The target is a lipoprotein from Pseudomonas.

Target sequence: MLKNIVAVIAFACAPAWAAKTPEPFTGIDYSGRYECNGKDSHIGAFKGVVDMQLNAKQSTGKYGAYSFILTLEDKSRYDGFAAATSDILAVYFAHTDPALKDYGIGVAQLVPTPEGKASFIKYYYGPEYEGGGHGMEHCVRS

Starting antibody Fv, numbered sequentially along each chain: VH: QVQLVQSGAEVKKPGASVKVSCKASGYGSTKQVAHWVRQAPGQGLEWMGYIITHKGITKYNEKFKGKATMTSDTSASTAYMELSSLRSDDTAVYYCARILPDDMGAFGYWGQGTTVTVSS VL: DIVMTQSPSTLSASVGDRVTITCKASQSIGLSLAWYQQKPGKAPKLLISDANILQSGVPSRFSGSGSGTEFTLTISSLQPDDFATYFCQQYEESPPTFGQGTKLEIK

Predicted complex (target, then binder):
């Protein structure tokens, strides 16, 4: 009993306040509104808007954390989040109605347009819809 | 093998309505996206829209809003398209179609077509 | 909407001829173009997707080329089974739109 109490006290005092302060975010801030053109394996061409916002508290060093909201022309909304390092973005998104089981993940490459605007090309995978679906999106920041 | 089988030809008078069916058969999910394409006599093809059968979500070509209503019965693997207030220029062959996954918008599967004739 | 314009409207040719059908888009569609063959009373049959990718079961005498706004379908040695109407289709943007067709007739 005493040996366990002494070990717990020593361990609790050291780890809790000895944890290092996260480095400030130093990467590229991809926050913004993106106009998107996509192609889906089931519906074909579609348009949408992506809103991304950096979560500074959750971002550190070269790693950025973002909220991610996709809104389609038919007003369907997909909520999610993204993680980025350098010019690579990983995304999760889900339809706001979870009963539809319309969700997926994606990987994007960030590249500037010839005009110098931030843009990304995203491949996505939706594991449940129609036994699995996929698509591509090209999004350009306004 | 995926097959799309449509309901038979229809002859209607102006002002009537018609409901065309498209049943998916063979291997595959009961969940599907059914596209509809029309071809007037001697004319090209026009995309009318799609229905995501298990979601009930539709998208219509603006040209056909108010004319076409797409519905589905997922348990029967069947998509429907109803045309209302028929006019003689609604005379056409109506196809259901399905996108090939690898092509992202090319139609690899087609029903045999349903001829709708509207005559006074 | 993206307008697809085919030429010629009608093409007369003999078995063994090399034929070319052209499709123009009103704006760039990259490679998002399909070609279809349709015989009277039948549904369209997909021949080519992504401008140049031949579909399974389609004879190798069919080929596609082009990108952006101008595309061609070529039949290198015309066979009797090839007399039909041919359509192009863009799928870069919704709504997908089709050319008006090219009727390939026996000379």
């Amino acid at each position: 009993m005493l040996k366990n109490i002494v070990a717990v006290i020593a361990f609790a005092c050291a780890p809790a306040w000895a944890a290092k302060t996260p480095e400030p975010f130093t990467g590229i801030d991809y926050s913004g509104r993106y106009e998107c053109n996509g192609k889906d394996s089931h519906i074909g061409a579609f348009k949408g808007v992506v809103d991304m916002q950096l979560n500074a508290k959750q971002s550190t060093g070269k790693y950025g954390a973002y909220s991610f909201i996709l809104t389609l022309e038919d007003k369907s909304r997909y909520d999610g989040f993204a993680a980025a390092t350098s010019d690579i973005l990983a995304v999760y998104f889900a339809h706001t109605d979870p009963a539809l089981k319309d969700y997926g993940i994606g990987v994007a490459q960030l590249v500037p347009t010839p005009e110098g605007k931030a843009s990304f090309i995203k491949y996505y995978y939706g594991p449940e819809y129609e036994g699995g679906g996929h698509g591509m999106e090209h999004c350009v920041r306004s | 093998q995926v097959q799309l089988v449509q309901s038979g030809a229809e002859v209607k008078k102006p002002g009537a309505s018609v409901k065309v069916s498209c049943k998916a058969s063979g291997y595959g999910s009961t969940k599907q996206v059914a596209h509809w394409v029309r071809q007037a006599p001697g004319q090209g093809l026009e995309w009318m829209g799609y229905i995501i059968t298990h979601k009930g979500i539709t998208k219509y070509n603006e040209k056909f809003k108010g004319k076409a209503t797409m519905t589905s019965d997922t348990s029967a693997s069947t998509a429907y398209m109803e045309l209302s207030s028929l006019r003689s220029d609604d005379t056409a062959v109506y196809y259901c179609a399905r996108i090939l996954p690898d092509d992202m918008g090319a139609f690899g599967y087609w029903g045999q077509g349903t001829t709708v004739t509207v005559s006074s | 909407d993206i307008v697809m314009t085919q030429s010629p409207s009608t093409l007369s040719a003999s078995v063994g001829d090399r034929v070319t059908i052209t499709c123009k888009a009103s704006q760039s569609i990259g490679l998002s173009l399909a070609w279809y063959q349709q015989k009277p009373g039948k549904a369209p049959k997909l021949l080519i997707s992504d401008a140049n990718i031949l579909q399974s079961g389609v004879p190798s005498r069919f080929s596609g080329s082009g990108s952006g706004t101008e595309f061609t379908l070529t039949i290198s040695s015309l066979q009797p089974d090839d007399f039909a109407t041919y359509f192009c289709q863009q799928y870069e943007e919704s709504p997908p739109t089709f050319g008006q067709g090219t009727k390939l007739e026996i000379k």

All structures and binding outcomes here are computed predictions, and none has been measured in an experiment.

Problem: What does light-chain E92Y, in CDR-L3, do to the starting design?

Solution: Predicted affinity falls. The glutamate forms a salt bridge with target K39, whereas the tyrosine variant cannot be placed reliably on the target. Losing the charge pair is a likely cause, and the starting design remains the running best.

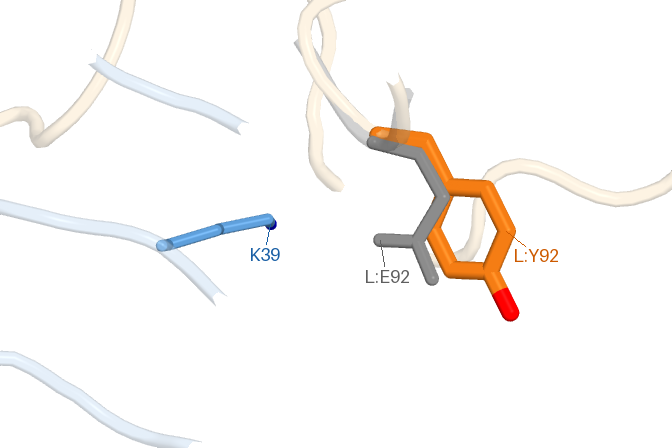
Light-chain E92Y is shown beside target K39, with the old side chain gray, the new one orange and the target blue. In every panel, a dashed line is a polar contact in that particular model; a bond that most other predictions lack is treated as absent in the text.

Problem: How does heavy-chain P101Q, in CDR-H3, compare?

Solution: Predicted affinity is about the same. Proline only grazes target S41 and H134, while glutamine rests against S41 and hydrogen-bonds to the backbone of target G132. The cost of ordering a flexible side chain may offset these contacts, and the edit is not kept.

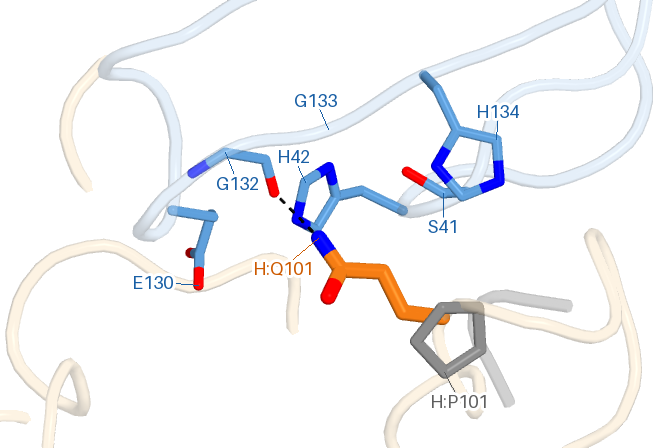
Heavy-chain P101Q is shown with target S41, H42, E130 and G132 to H134.

Problem: What follows from heavy-chain Y50R, in CDR-H2?

Solution: This variant has lower predicted affinity and is dropped. Tyrosine lies against target I43, but with arginine no dependable binding arrangement emerges. A charged group is probably a poor substitute for an aromatic ring beside that hydrophobic residue.

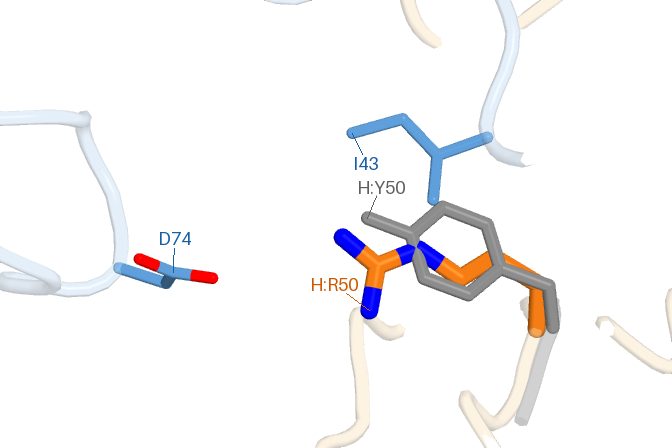
Heavy-chain Y50R is shown with target I43 and D74.

Problem: What is the effect of heavy-chain L100Y, in CDR-H3?

Solution: Predicted affinity hardly moves, so leucine stays. It only brushes target S41, and tyrosine makes no consistent contact, which suggests that neither side chain adds much to the interface.

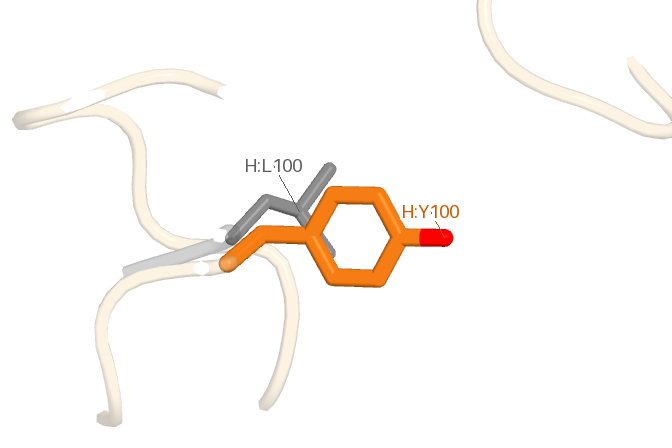
Heavy-chain L100Y is shown with no target residue near enough to draw.

Problem: How does the design respond to heavy-chain D102E, also in CDR-H3?

Solution: Predicted affinity rises, and this variant becomes the running best. Neither acid holds a steady contact with the target, but contacts appear elsewhere. Heavy-chain I52 meets target E130, heavy-chain M104 reaches target M136, and light-chain E93 forms a salt bridge with target K47. The longer side chain may act indirectly, by changing how the loop sits.

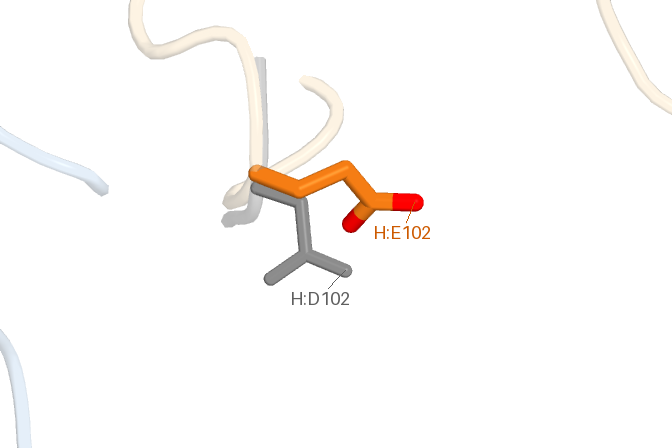
Heavy-chain D102E is shown with no target residue in range.

Problem: With that edit in place, what does the neighboring heavy-chain D103S do?

Solution: Predicted affinity is higher again, and the edit joins the running best. Serine, like the aspartate before it, has no lasting target contact. Heavy-chain I52 moves from target E130 onto target I43, and light-chain E93 loses its bridge to target K47. These shifts do not clearly explain the gain, though shedding a negative charge may help at a site rich in acidic residues.

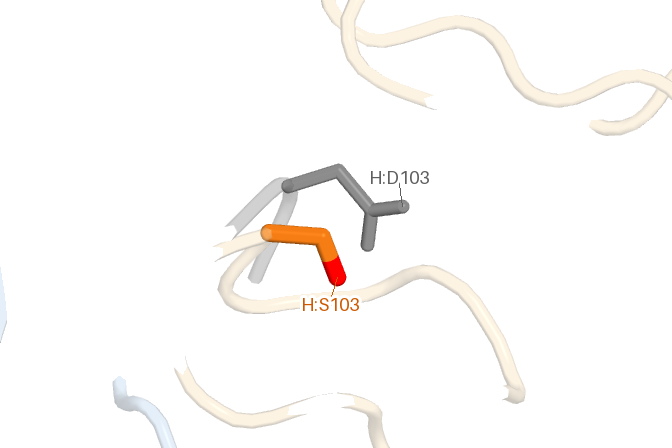
Heavy-chain D103S is shown without target residues, as none lies close by.

Problem: What happens when heavy-chain K31D reverses a charge in CDR-H1?

Solution: There is little change in predicted affinity, and lysine is retained. It leans on target E130, whereas aspartate only skims target H42 and E130. Heavy-chain I52 trades target I43 for E130, and heavy-chain K55 and K59 lose their salt bridges to target D102 and E73, respectively. The contacts do not explain why these losses cost so little.

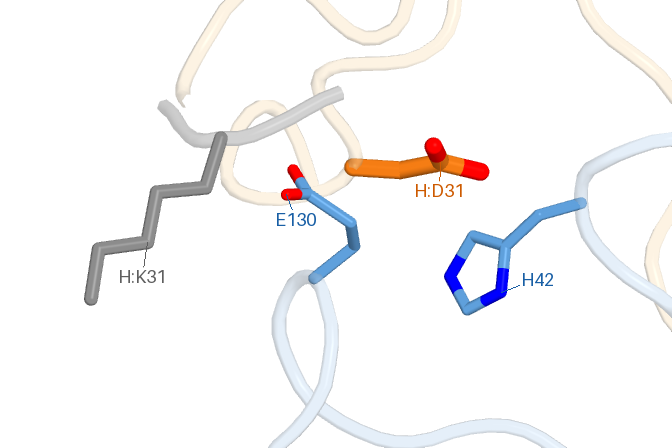
Heavy-chain K31D is shown near target H42 and E130, with the old binder laid onto the new pose.

Problem: How does light-chain E92D fare in CDR-L3?

Solution: Predicted affinity holds level, and the running best is unchanged. Aspartate preserves the salt bridge to target K39 and also packs against that lysine. Read alongside the tyrosine variant, this suggests that negative charge matters more here than side-chain length.

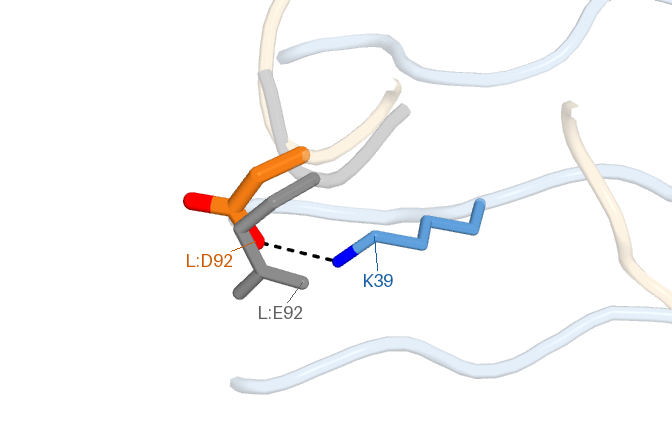
Light-chain E92D is shown beside target K39.

Problem: What comes of heavy-chain P101T, in CDR-H3?

Solution: Predicted affinity stays about where it is. In the running best, proline makes a backbone hydrogen bond to target H134, while threonine instead sits against target S41 and H42. As with glutamine, one set of contacts seems to substitute for another, and proline stays.

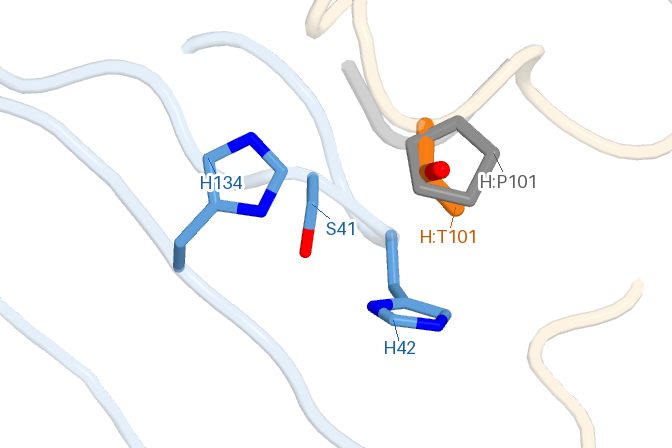
Heavy-chain P101T is shown with target S41, H42 and H134.

Problem: What does shortening a CDR-L3 acid with light-chain E93D do?

Solution: The variant has similar predicted affinity and is not carried forward. Glutamate makes only glancing contact with target A45, while aspartate forms a salt bridge with target K47. That bridge may be worth little, since predicted affinity also rises with heavy-chain D103S despite its loss.

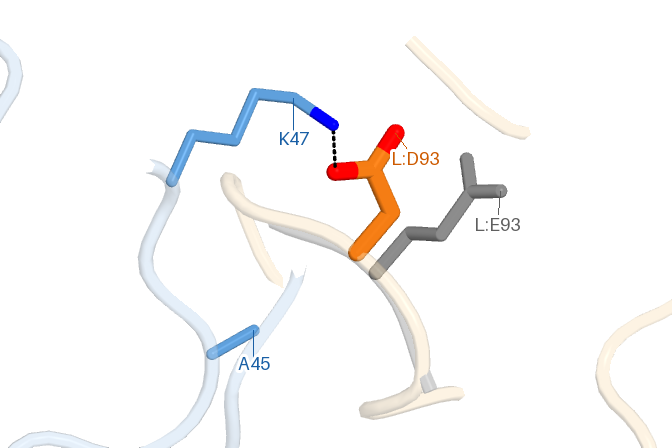
Light-chain E93D is shown with target A45 and K47.

Problem: How does heavy-chain I99Y, in CDR-H3, compare with the running best?

Solution: Predicted affinity falls sharply, and isoleucine stays. Isoleucine packs against target I43, while tyrosine spreads across target H42, I43 and G44. At the same time, heavy-chain H35 loses its packing against target I43, and heavy-chain K59 loses its bridge to target E73. The larger ring probably crowds a closely fitted spot and disturbs the surrounding contacts.

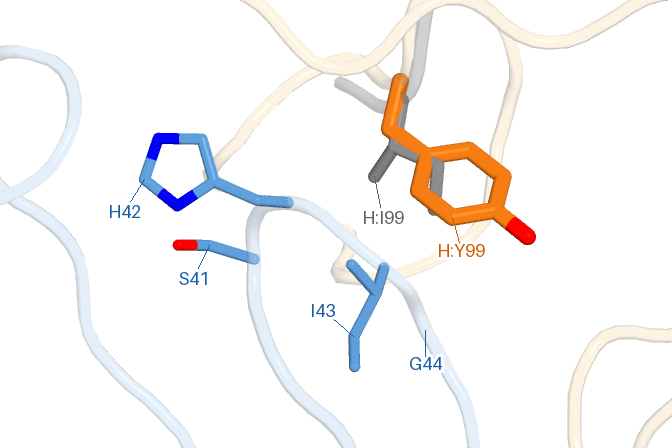
Heavy-chain I99Y is shown with target S41, H42, I43 and G44.

Problem: What is the result of light-chain S94W, in CDR-L3?

Solution: Predicted affinity is lower, so the edit is set aside. Both serine and tryptophan rest on target A45, and the contacts alone do not account for the difference. The bulky indole may be hard to accommodate there.

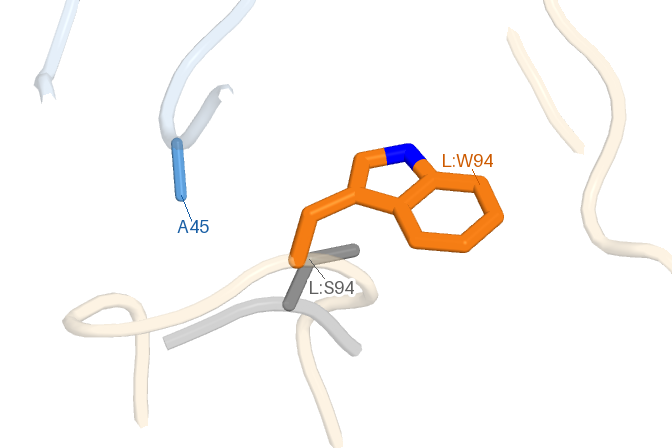
Light-chain S94W is shown beside target A45.

Problem: How does heavy-chain H35V, in CDR-H1, affect the design?

Solution: With valine, predicted affinity falls. Histidine hydrogen-bonds to the backbone of target H42 and lies against target I43, whereas valine keeps no regular contact. Its side chain cannot form that bond and is probably too short to reach, so histidine is retained.

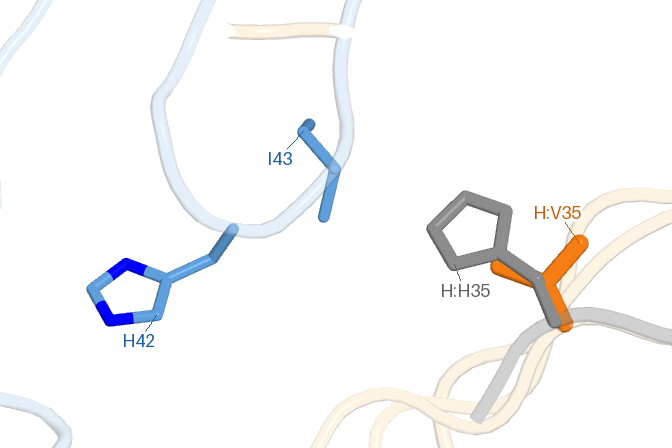
Heavy-chain H35V is shown with target H42 and I43.

Problem: What about heavy-chain Q32H, in the same loop?

Solution: Predicted affinity rises, making this variant the running best. Glutamine has a backbone hydrogen bond to target E130, while histidine only just reaches target Y129. Its neighbors, however, gain contacts. Heavy-chain Y27 packs against target E130, heavy-chain G28 makes a backbone hydrogen bond to that same residue, and heavy-chain V33 meets target Y129. The benefit seems to come from CDR-H1 settling differently against this target loop.

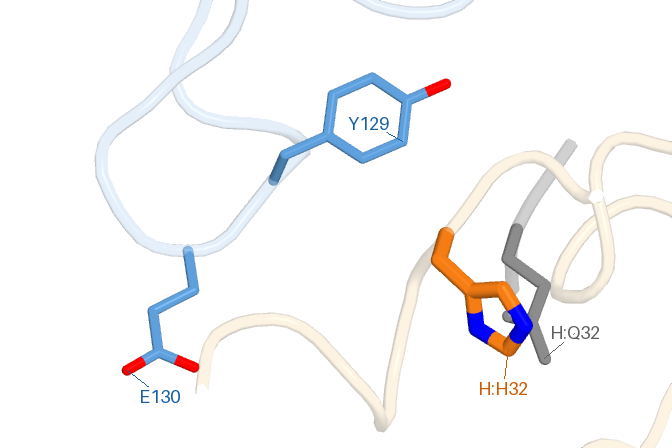
Heavy-chain Q32H is shown with target Y129 and E130.

Problem: What does heavy-chain I57L do in CDR-H2?

Solution: Predicted affinity is essentially unchanged, and the edit is not kept. Isoleucine grazes target D74 and leucine grazes target S76, so these similar side chains appear to sit at the fringe of the interface.

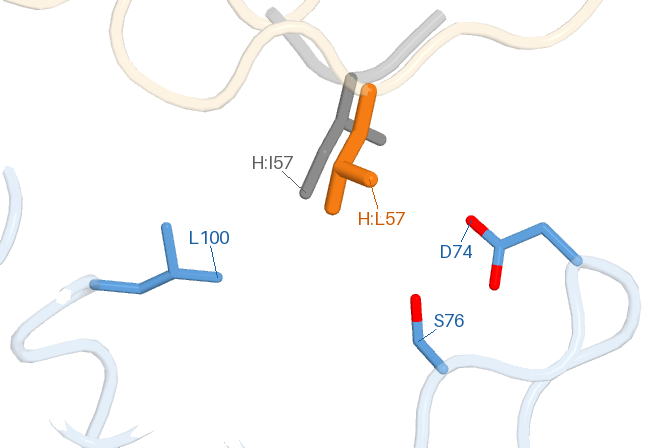
Heavy-chain I57L is shown with target D74, S76 and L100.

Problem: How does heavy-chain K59Y, also in CDR-H2, turn out?

Solution: Predicted affinity is far lower, and lysine stays. Its salt bridge with target E73 gives way to a hydrogen bond from tyrosine. Heavy-chain Y27 and G28 also lose hold of target E130, and heavy-chain V33 leaves target Y129. New hydrogen bonds to target E130 from heavy-chain H54 and the backbone of heavy-chain H32 apparently do not compensate. Because the heavy-chain K31D variant loses the same bridge at little cost, the wider rearrangement probably contributes to the drop.

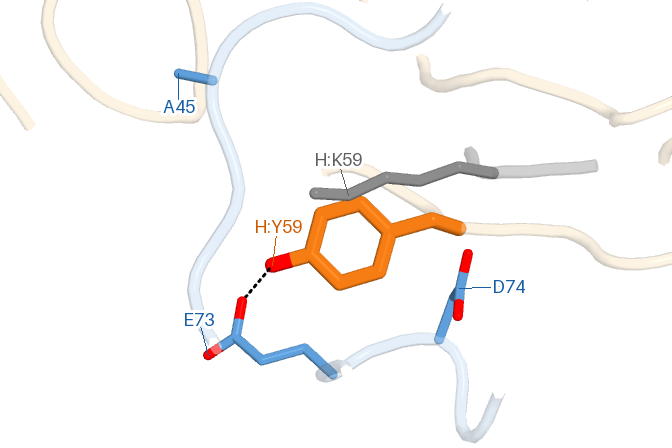
Heavy-chain K59Y is shown with target A45, E73 and D74.

The best design overall carries heavy-chain Q32H/D102E/D103S. Its predicted affinity is far higher than that of the start, and its interface is modelled with confidence.

Final sequence: VH: QVQLVQSGAEVKKPGASVKVSCKASGYGSTKHVAHWVRQAPGQGLEWMGYIITHKGITKYNEKFKGKATMTSDTSASTAYMELSSLRSDDTAVYYCARILPESMGAFGYWGQGTTVTVSS VL: DIVMTQSPSTLSASVGDRVTITCKASQSIGLSLAWYQQKPGKAPKLLISDANILQSGVPSRFSGSGSGTEFTLTISSLQPDDFATYFCQQYEESPPTFGQGTKLEIK

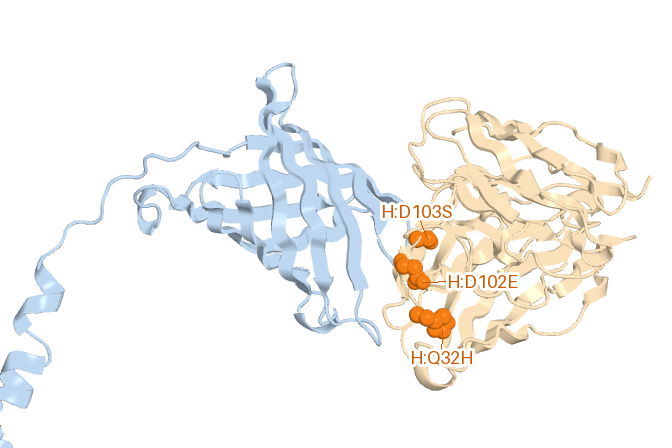
The whole final complex is shown with the target pale blue, the binder pale orange and the side chains that differ from the start as orange spheres.

Against this target, the predictions favor a close, largely hydrophobic fit around target H42 and I43. Heavy-chain V33, Y50, I52 and I99 supply it, with heavy-chain H35 bonding to the target backbone. Heavy-chain M104 lays a long nonpolar side chain across target K39 to S41 and H134 to M136, although no variant tests it. Heavy-chain Y27, G28, V33 and H54 engage the target loop from E128 to E130.

They also favor complementary charges around that core: an acid of either length at light-chain 92 for target K39, and lysine at heavy-chain 59 for target E73. The untested heavy-chain K55 likewise pairs with target D102 and E128. Histidine at heavy-chain 32, glutamate at 102 and serine at 103 are preferred despite little direct contact, while heavy-chain 31, 57, 100 and 101 and light-chain 93 tolerate the edits tried.

The predictions disfavor large aromatic residues at heavy-chain 59 and 99 and light-chain 92 and 94, arginine at heavy-chain 50, and valine at heavy-chain 35. Touching more of the target does not by itself raise predicted affinity, so an edit is best judged by what happens across the whole interface.